# Tuning a nanobody against a bacterial Trm112 family protein

The target is a bacterial Trm112 family protein: MALDKDLLAILCCPETKQPVSLAEEGLILRVNEAIGRGGLQNRGKHGVTQRVEGGLVRADEKIFYPIRENIPVMLIEEGIPLEQIG

The starting nanobody, numbered sequentially along its chain, is: QVQLQESGGGLVQPGGSLRLSCAASGGTSRYSTMSWVRQAPGEGREWVSSISDDGGSTFYADSVKGRFTIARDNVKNTLYLLMDSLKSDDTAVYYCAKERYIGYYYLLLHWGQGTQVTVSS

Modelled complex:
């Protein structure tokens, strides 16, 4: 699926239906640092081992959804709880 | 299909208050997060606030936190936005909106016709 800025403006969290916004570079860096340290888990209880190119942050700033190959991965189990990023 | 109609906008002075309403019909509030978005002339859409289907969770853009309150009445199927301490930056057409599931995504696609809020300084 090609990246579409109009699509990104209207995307919602699959769980809570809150809006999402594009993660800033600083957050992406912190997520990738946590991936490198190991132990980061998604909501599906699987380890997150592949670095992310970008992501979408839920409006309450609690869940991060990866963007991989310009495709938002908007699945509940793929969400990364940001409480792990201290 | 879902029909959304906003009302309650108007002209107010800075520091004033308004209550916006959104009547929803043709759908069910049971599984529907409802949102307020706004659009000033020449600007893109700006998300303002959202409220969960049962009203138990509320979310606000930083620009309105502490000044705006979202609420819903699921018996009347009506969404509200209580706006206090209004500033000129709040001048916009305000829309209520609802998501729809399309193509593996939840998208904010159902929009009312909007109600104008004007804060004159």
């Amino acid at each position: 699926m090609a990246l579409d800025k109009d699509l990104l403006a209207i995307l919602c969290c699959p769980e809570t239906k809150q809006p999402v916004s594009l993660a800033e570079e600083g957050l992406i860096l912190r997520v990738n640092e946590a991936i490198g340290r190991g132990g980061l888990q998604n909501r599906g209880k699987h380890g997150v081992t592949q670095r992310v190119e970008g992501g979408l942050v839920r409006a309450d700033e609690k869940i991060f959804y990866p963007i991989r190959e310009n495709i938002p991965v908007m699945l509940i189990e793929e969400g990364i709880p940001l409480e792990q990023i201290g | 299909q879902v029909q959304l109609q906003e009302s309650g906008g108007g002209l107010v002075q800075p520091g004033g208050s308004l209550r916006l309403s959104c009547a929803a019909s043709g759908g069910t509030s049971r599984y529907s997060t409802m949102s307020w978005v706004r659009q000033a002339p020449g600007e893109g859409r700006e998300w303002v606030s959202s409220i969960s289907d049962d009203g138990g969770s509320t979310f606000y853009a930083d620009s309105v936190k502490g000044r705006f309150t979202i609420a819903r009445d699921n018996v009347k199927n009506t969404l509200y936005l209580l706006m206090d301490s209004l500033k000129s930056d709040d001048t916009a057409v305000y829309y209520c909106a609802k998501e729809r599931y399309i193509g593996y995504y939840y998208l904010l696609l159902h929009w009312g016709q909007g109600t104008q809020v004007t804060v004159s300084s």

All structures and outcomes here come from computation, with nothing measured in the lab.

## Aromatic side chains in CDR3 and CDR2

The first step is Tyr106His, in the binder's CDR3, and the predicted effect is strongly negative. The original tyrosine lies against the target's Pro14 and Lys17, while its backbone forms a hydrogen bond with that of target Cys12. With histidine, the nanobody cannot be placed reliably on the target. A smaller, more polar ring may be a poor cover for proline and the hydrocarbon stem of lysine. The starting design remains the incumbent, the best design so far and the base for the next substitution.

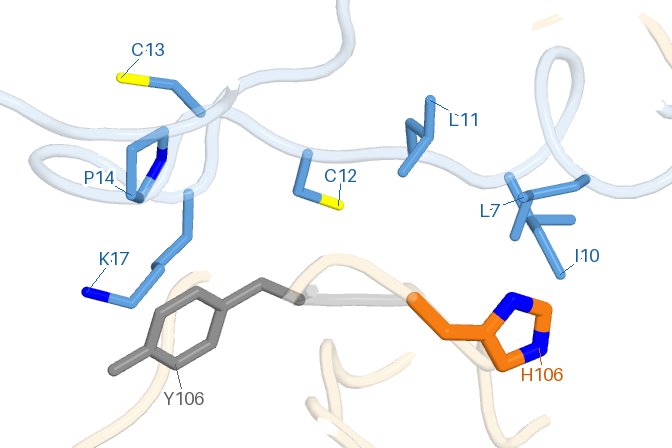
Tyr106His overlaid on the earlier pose, with the old side chain gray, the new one orange and target residues, including Cys12, Pro14 and Lys17, blue. Throughout, dashed lines are the polar contacts of just the one model drawn; the description keeps to bonds found in a majority of the models.

Phe59His, in CDR2, is predicted to be harmful and is dropped. The phenylalanine rests against the target's Gln18, whereas the histidine variant has no dependable modelled position. One plausible reading is that histidine replaces the larger, greasier ring poorly in this setting.

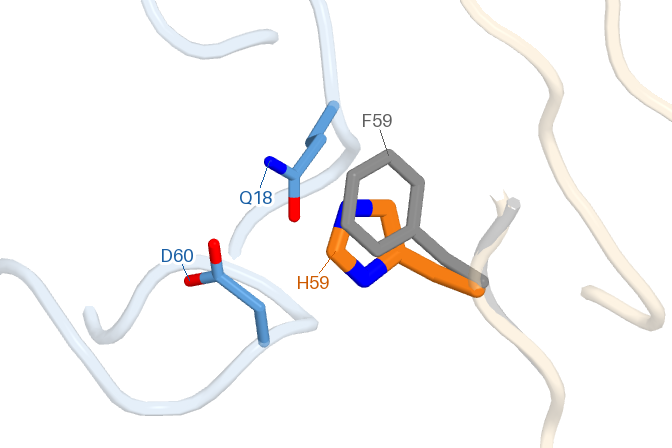
Phe59His superimposed on the earlier pose, beside target Gln18 and Asp60.

The CDR3 pair Tyr106Phe/Leu108Lys is expected to give a much weaker binder. In the incumbent, Leu108 touches the target's Ile10 and Cys12 and shares a backbone hydrogen bond with Ile10, close to where binder Tyr106 bonds to Cys12. The variant yields no trustworthy complex, so this step alone cannot say which substitution is responsible. Neither is kept.

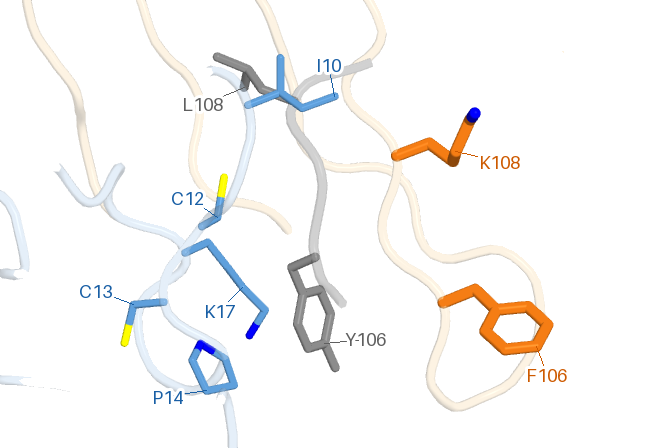
Tyr106Phe/Leu108Lys laid over the earlier pose, near target Ile10, Cys12, Pro14 and Lys17.

Glu99Gly/Tyr106Phe, also in CDR3, is computed to be about neutral, leaving the incumbent in place. Glycine gives up the glutamate's contact with target Lys17. Phe106 keeps the backbone bond to target Cys12 and packs against Cys12 and Lys17, though no longer against Pro14. The nanobody also shifts, bringing its Phe59 onto target Thr16. Since phenylalanine is tolerated here, lysine becomes the likelier cause of the previous result.

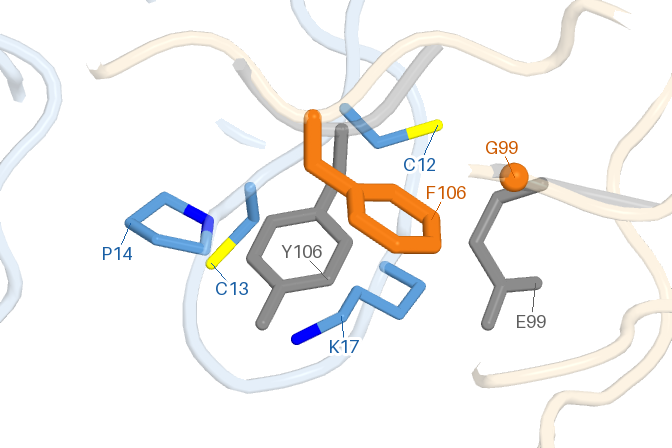
Glu99Gly/Tyr106Phe with target Cys12, Cys13, Pro14 and Lys17.

Next comes Phe59Tyr/Glu99Asp, which is predicted to be helpful and becomes the incumbent. The ring at binder position 59, now bearing a hydroxyl, trades target Gln18 for Thr16, and the shorter acid at 99 still reaches target Lys17. Elsewhere, the binder's framework Trp47 picks up Gln18, while its Leu108 stops packing against target Ile10. Tyrosine may suit this polar stretch of loop, but the two substitutions arrive together and neither can claim the gain.

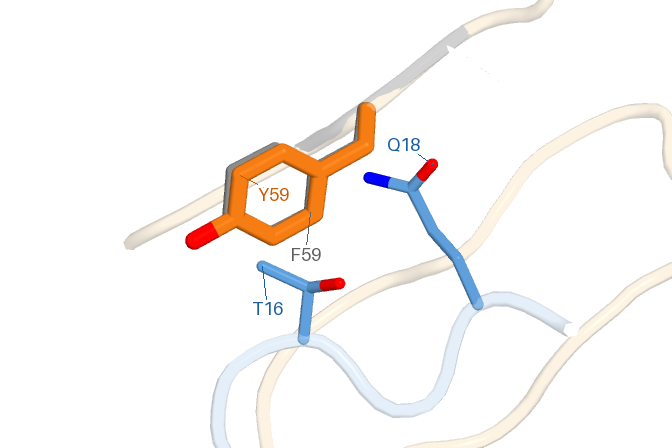
Phe59Tyr near target Thr16 and Gln18, with the old binder overlaid on the new pose.

## CDR1 and the middle of CDR3

With Ser35Trp/Tyr106Trp, the predicted effect is strongly negative, and the pair is discarded. The binder's Ser35, in CDR1, only grazes target Lys17, a residue that binder Tyr106 also covers. Once both are tryptophans, no reliable binding arrangement emerges. Crowding around the lysine is a reasonable guess, although either large ring could be the cause.

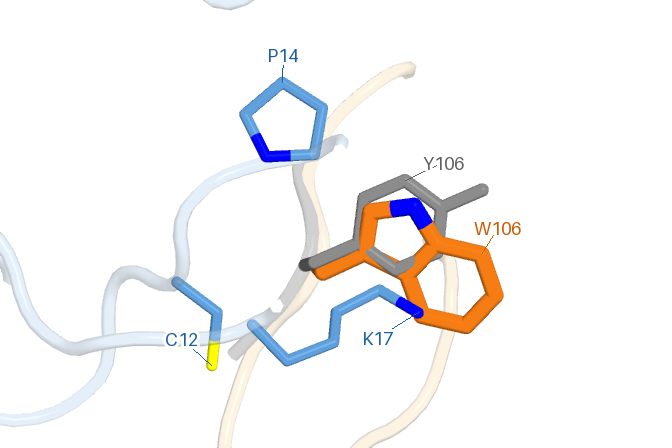
Tyr106Trp with target Cys12, Pro14 and Lys17.

Tyr105Leu, in CDR3, is computed to be unfavorable, so tyrosine stays. Tyr105 sits against the target's Leu11 and Met74 and hydrogen-bonds to the backbone of its Pro72. Leucine touches all of these but loses the bond. The nanobody shifts as well: its Trp47 moves from target Gln18 and Pro19 to Thr16 and Lys17, its Arg45 meets Pro19, and its Thr33 leaves Lys17. Hydrophobic contact alone seems insufficient here, perhaps because tyrosine's hydrogen bond helps set the orientation.

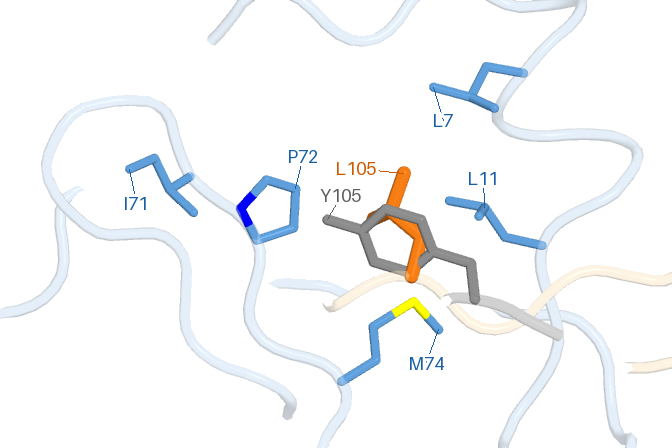
Tyr105Leu among target Leu7, Leu11, Ile71, Pro72 and Met74.

Thr33Trp/Tyr59Asn, spanning CDR1 and CDR2, is predicted to be harmless but offers no advantage, and it is not adopted. Where threonine touches only target Lys17, tryptophan spreads across Glu15, Thr16 and Lys17 and hydrogen-bonds to the Glu15 backbone. Asparagine, meanwhile, only brushes target Thr16 and Gln18, and binder Trp47 gains target Asp60. A gain at position 33 may offset a loss at 59, though neither is tested separately.

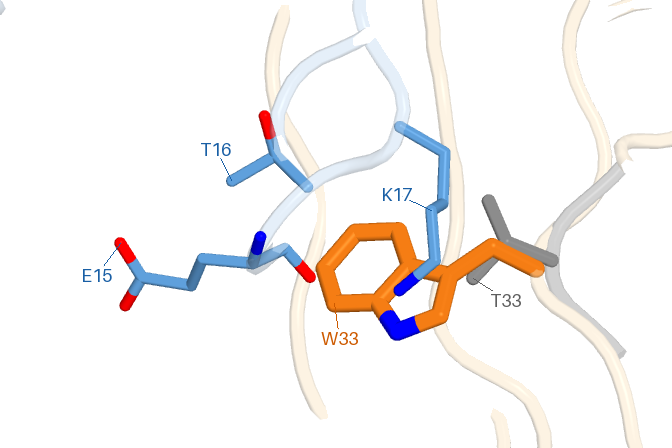
Thr33Trp alongside target Glu15, Thr16 and Lys17.

Thr33Ser/Leu108Arg is expected to make a much stronger binder, and this variant takes over as the incumbent. Serine preserves the contact with target Lys17. Arginine keeps leucine's backbone bond to target Ile10 and its contact with Cys12, restores packing against Ile10, and adds a hydrogen bond to the Lys17 backbone. Binder Trp47 loses touch with target Ala59.

Arginine's long stem can stand in for a hydrophobic side chain while its tip donates hydrogen bonds. That is an attractive explanation, although serine may contribute too. The earlier result with lysine at 108, also part of a pair, suggests that positive charge alone is not enough.

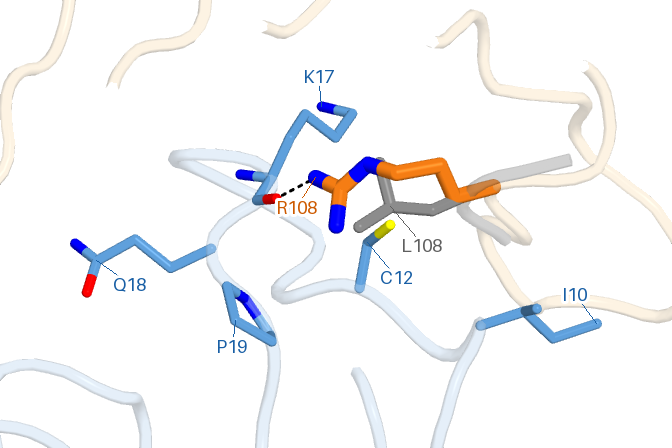
Leu108Arg with target Ile10, Cys12, Lys17, Gln18 and Pro19.

## Facing the target's Leu11 and Lys17

The CDR3 substitutions Tyr104Phe/Leu107Val have a negative predicted effect and are left behind. Binder position 104 makes only glancing contact with target Met74, whichever ring it carries. Leu107, however, spans the target's Ile10 and Leu11, and the shorter valine reaches only Ile10. Binder Arg108 also loses its packing against Ile10. Reduced coverage of this hydrophobic patch is the likelier explanation, though an effect from position 104 cannot be excluded.

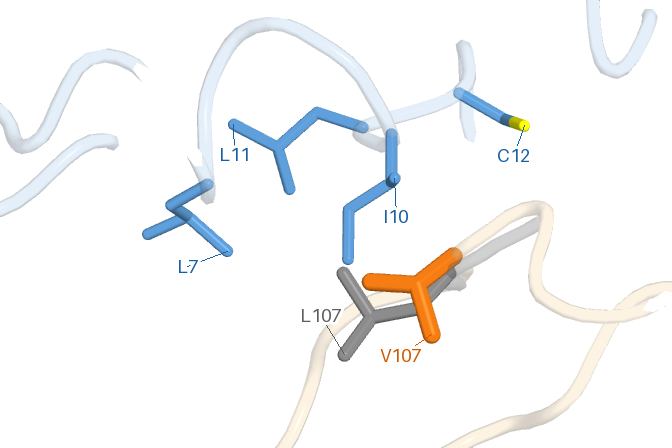
Leu107Val facing target Leu7, Ile10, Leu11 and Cys12.

Asp99Glu, which restores the starting residue in CDR3, is computed to be favorable and is carried forward. In the design it replaces, aspartate only skims target Lys17. Glutamate lightly touches both Lys17 and Cys12, while binder Arg108 stops packing against target Ile10. These contacts do not explain the gain, though a longer acid might put its charge in a better place relative to the lysine.

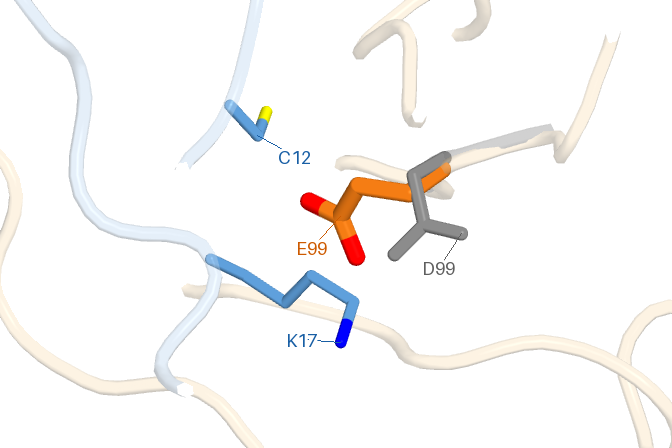
Asp99Glu near target Cys12 and Lys17.

Ser35Glu, in CDR1, is expected to weaken binding, and serine is retained. Glutamate packs against target Lys17, which serine hardly reaches. The binder's Glu99, Leu107 and Leu109 gain contacts with target Lys17, Leu7 and Ile10, respectively, but its Ser50 loses Lys17 and its Tyr59 loses target Glu15. An acid beside a lysine looks appealing, yet it may disturb those CDR2 contacts or be costly to bury when Glu99 already faces the same residue.

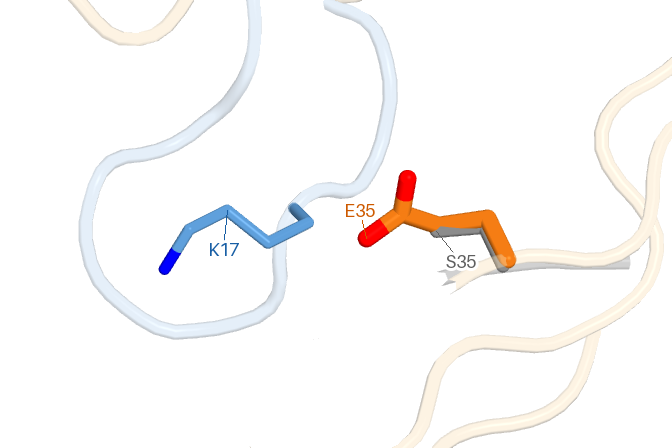
Ser35Glu beside target Lys17.

In CDR3, Tyr105Trp/Leu107Met is predicted to be harmful, so the incumbent stands. Methionine keeps leucine's contacts with target Ile10 and Leu11. Tryptophan still touches target Leu11 and Pro72 and extends to Leu3 and Leu7, but gives up Met74 and the hydrogen bond to the Pro72 backbone. Tyr105Leu loses the same bond, which supports its importance, although methionine may share the blame here.

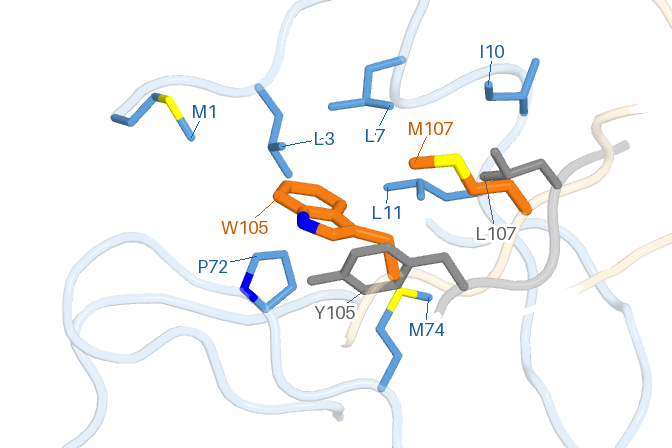
Tyr105Trp/Leu107Met with target residues including Leu3, Leu7, Ile10, Leu11, Pro72 and Met74.

## Along the target loop from Cys12 to Lys17

On its own, Tyr106Phe has essentially no predicted effect, and the incumbent keeps its tyrosine. Phenylalanine reproduces the backbone bond to target Cys12 and the packing against Pro14 and Lys17. The hydroxyl therefore appears dispensable, with the six-membered ring supplying what this site needs from a side chain.

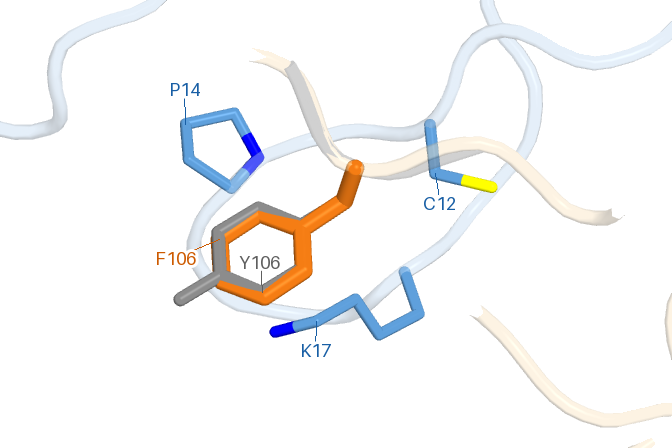
Tyr106Phe with target Cys12, Pro14 and Lys17.

Ser50Tyr/Tyr106His is computed to be highly unfavorable and is set aside. In the incumbent, Ser50 of CDR2 and Tyr106 of CDR3 both lean on target Lys17. The variant's placement is too uncertain to read new contacts from it. Histidine at 106 is already very damaging by itself in the starting design, so this step says little about tyrosine at 50.

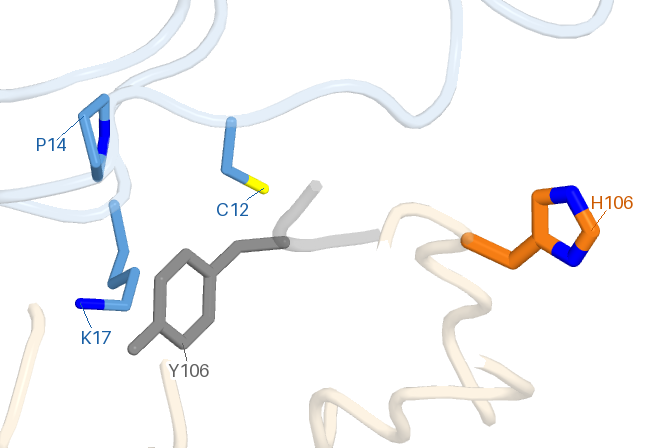
Tyr106His overlaid on the earlier pose, near target Cys12, Pro14 and Lys17.

For Tyr105Glu/Tyr106Thr, the expectation is a far weaker binder, and both tyrosines stay. Between them, these CDR3 rings cover the target's Leu11, Pro14, Lys17, Pro72 and Met74. Their replacements leave no convincing model of the complex, probably because an acid and a small polar residue are poor partners for a largely nonpolar surface.

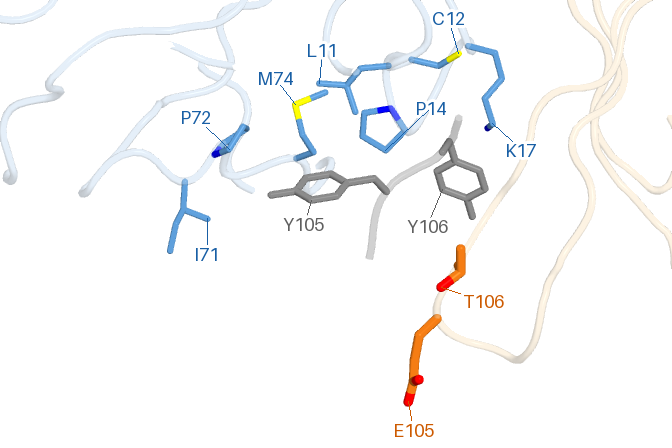
Tyr105Glu/Tyr106Thr superimposed on the earlier pose, with target residues including Leu11, Pro14, Lys17, Pro72 and Met74.

Ser50Arg, in CDR2, is predicted to be very harmful and is not kept. Serine fits against target Lys17, but with arginine the nanobody has no well-defined position on the target. Extra bulk, repulsion between positive charges, or both could account for this.

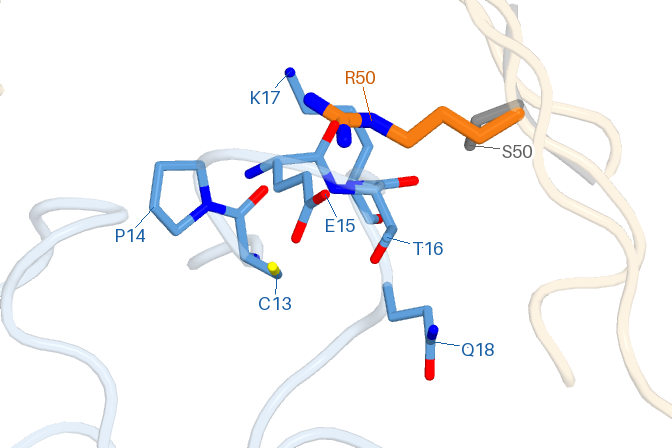
Ser50Arg laid over the earlier pose, beside the target loop from Cys13 to Gln18.

## What this target wants from a binder

The best design overall is the incumbent established by Asp99Glu. It differs from the start by Thr33Ser/Phe59Tyr/Leu108Arg, has a confidently modelled interface, and is expected to be a much stronger binder than the starting nanobody.

Its sequence is: QVQLQESGGGLVQPGGSLRLSCAASGGTSRYSSMSWVRQAPGEGREWVSSISDDGGSTYYADSVKGRFTIARDNVKNTLYLLMDSLKSDDTAVYYCAKERYIGYYYLRLHWGQGTQVTVSS

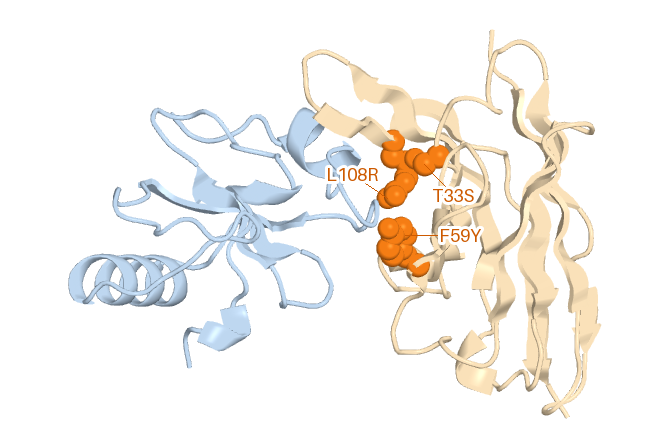
The whole final complex, with the target pale blue, the binder pale orange and the side chains that differ from the start as orange spheres.

The predictions favor an interface carried by binder positions 105 to 108, with backbone hydrogen bonds to the target's Ile10 and Cys12. At 105 they prefer tyrosine, which covers target Leu11 and Met74 while bonding to the Pro72 backbone. Position 106 suits tyrosine or phenylalanine, and 107 does best with leucine across target Ile10 and Leu11. Arginine at 108, favored together with serine at 33, combines packing with a hydrogen bond to the backbone of target Lys17.

Around that lysine, the predictions favor serines at binder positions 35 and 50, and glutamate over aspartate at 99. The binder's Tyr59 and Trp47 complete the surface, the former against target Glu15 and Thr16 and the latter against Gln18 and Pro19.

They disfavor histidine at binder position 59 or 106, replacements at 105 that lose the hydrogen bond, glutamate at 35 and arginine at 50. Lysine at 108, valine at 107 and tryptophan at 35 or 106 also look risky, although each is seen only alongside another substitution.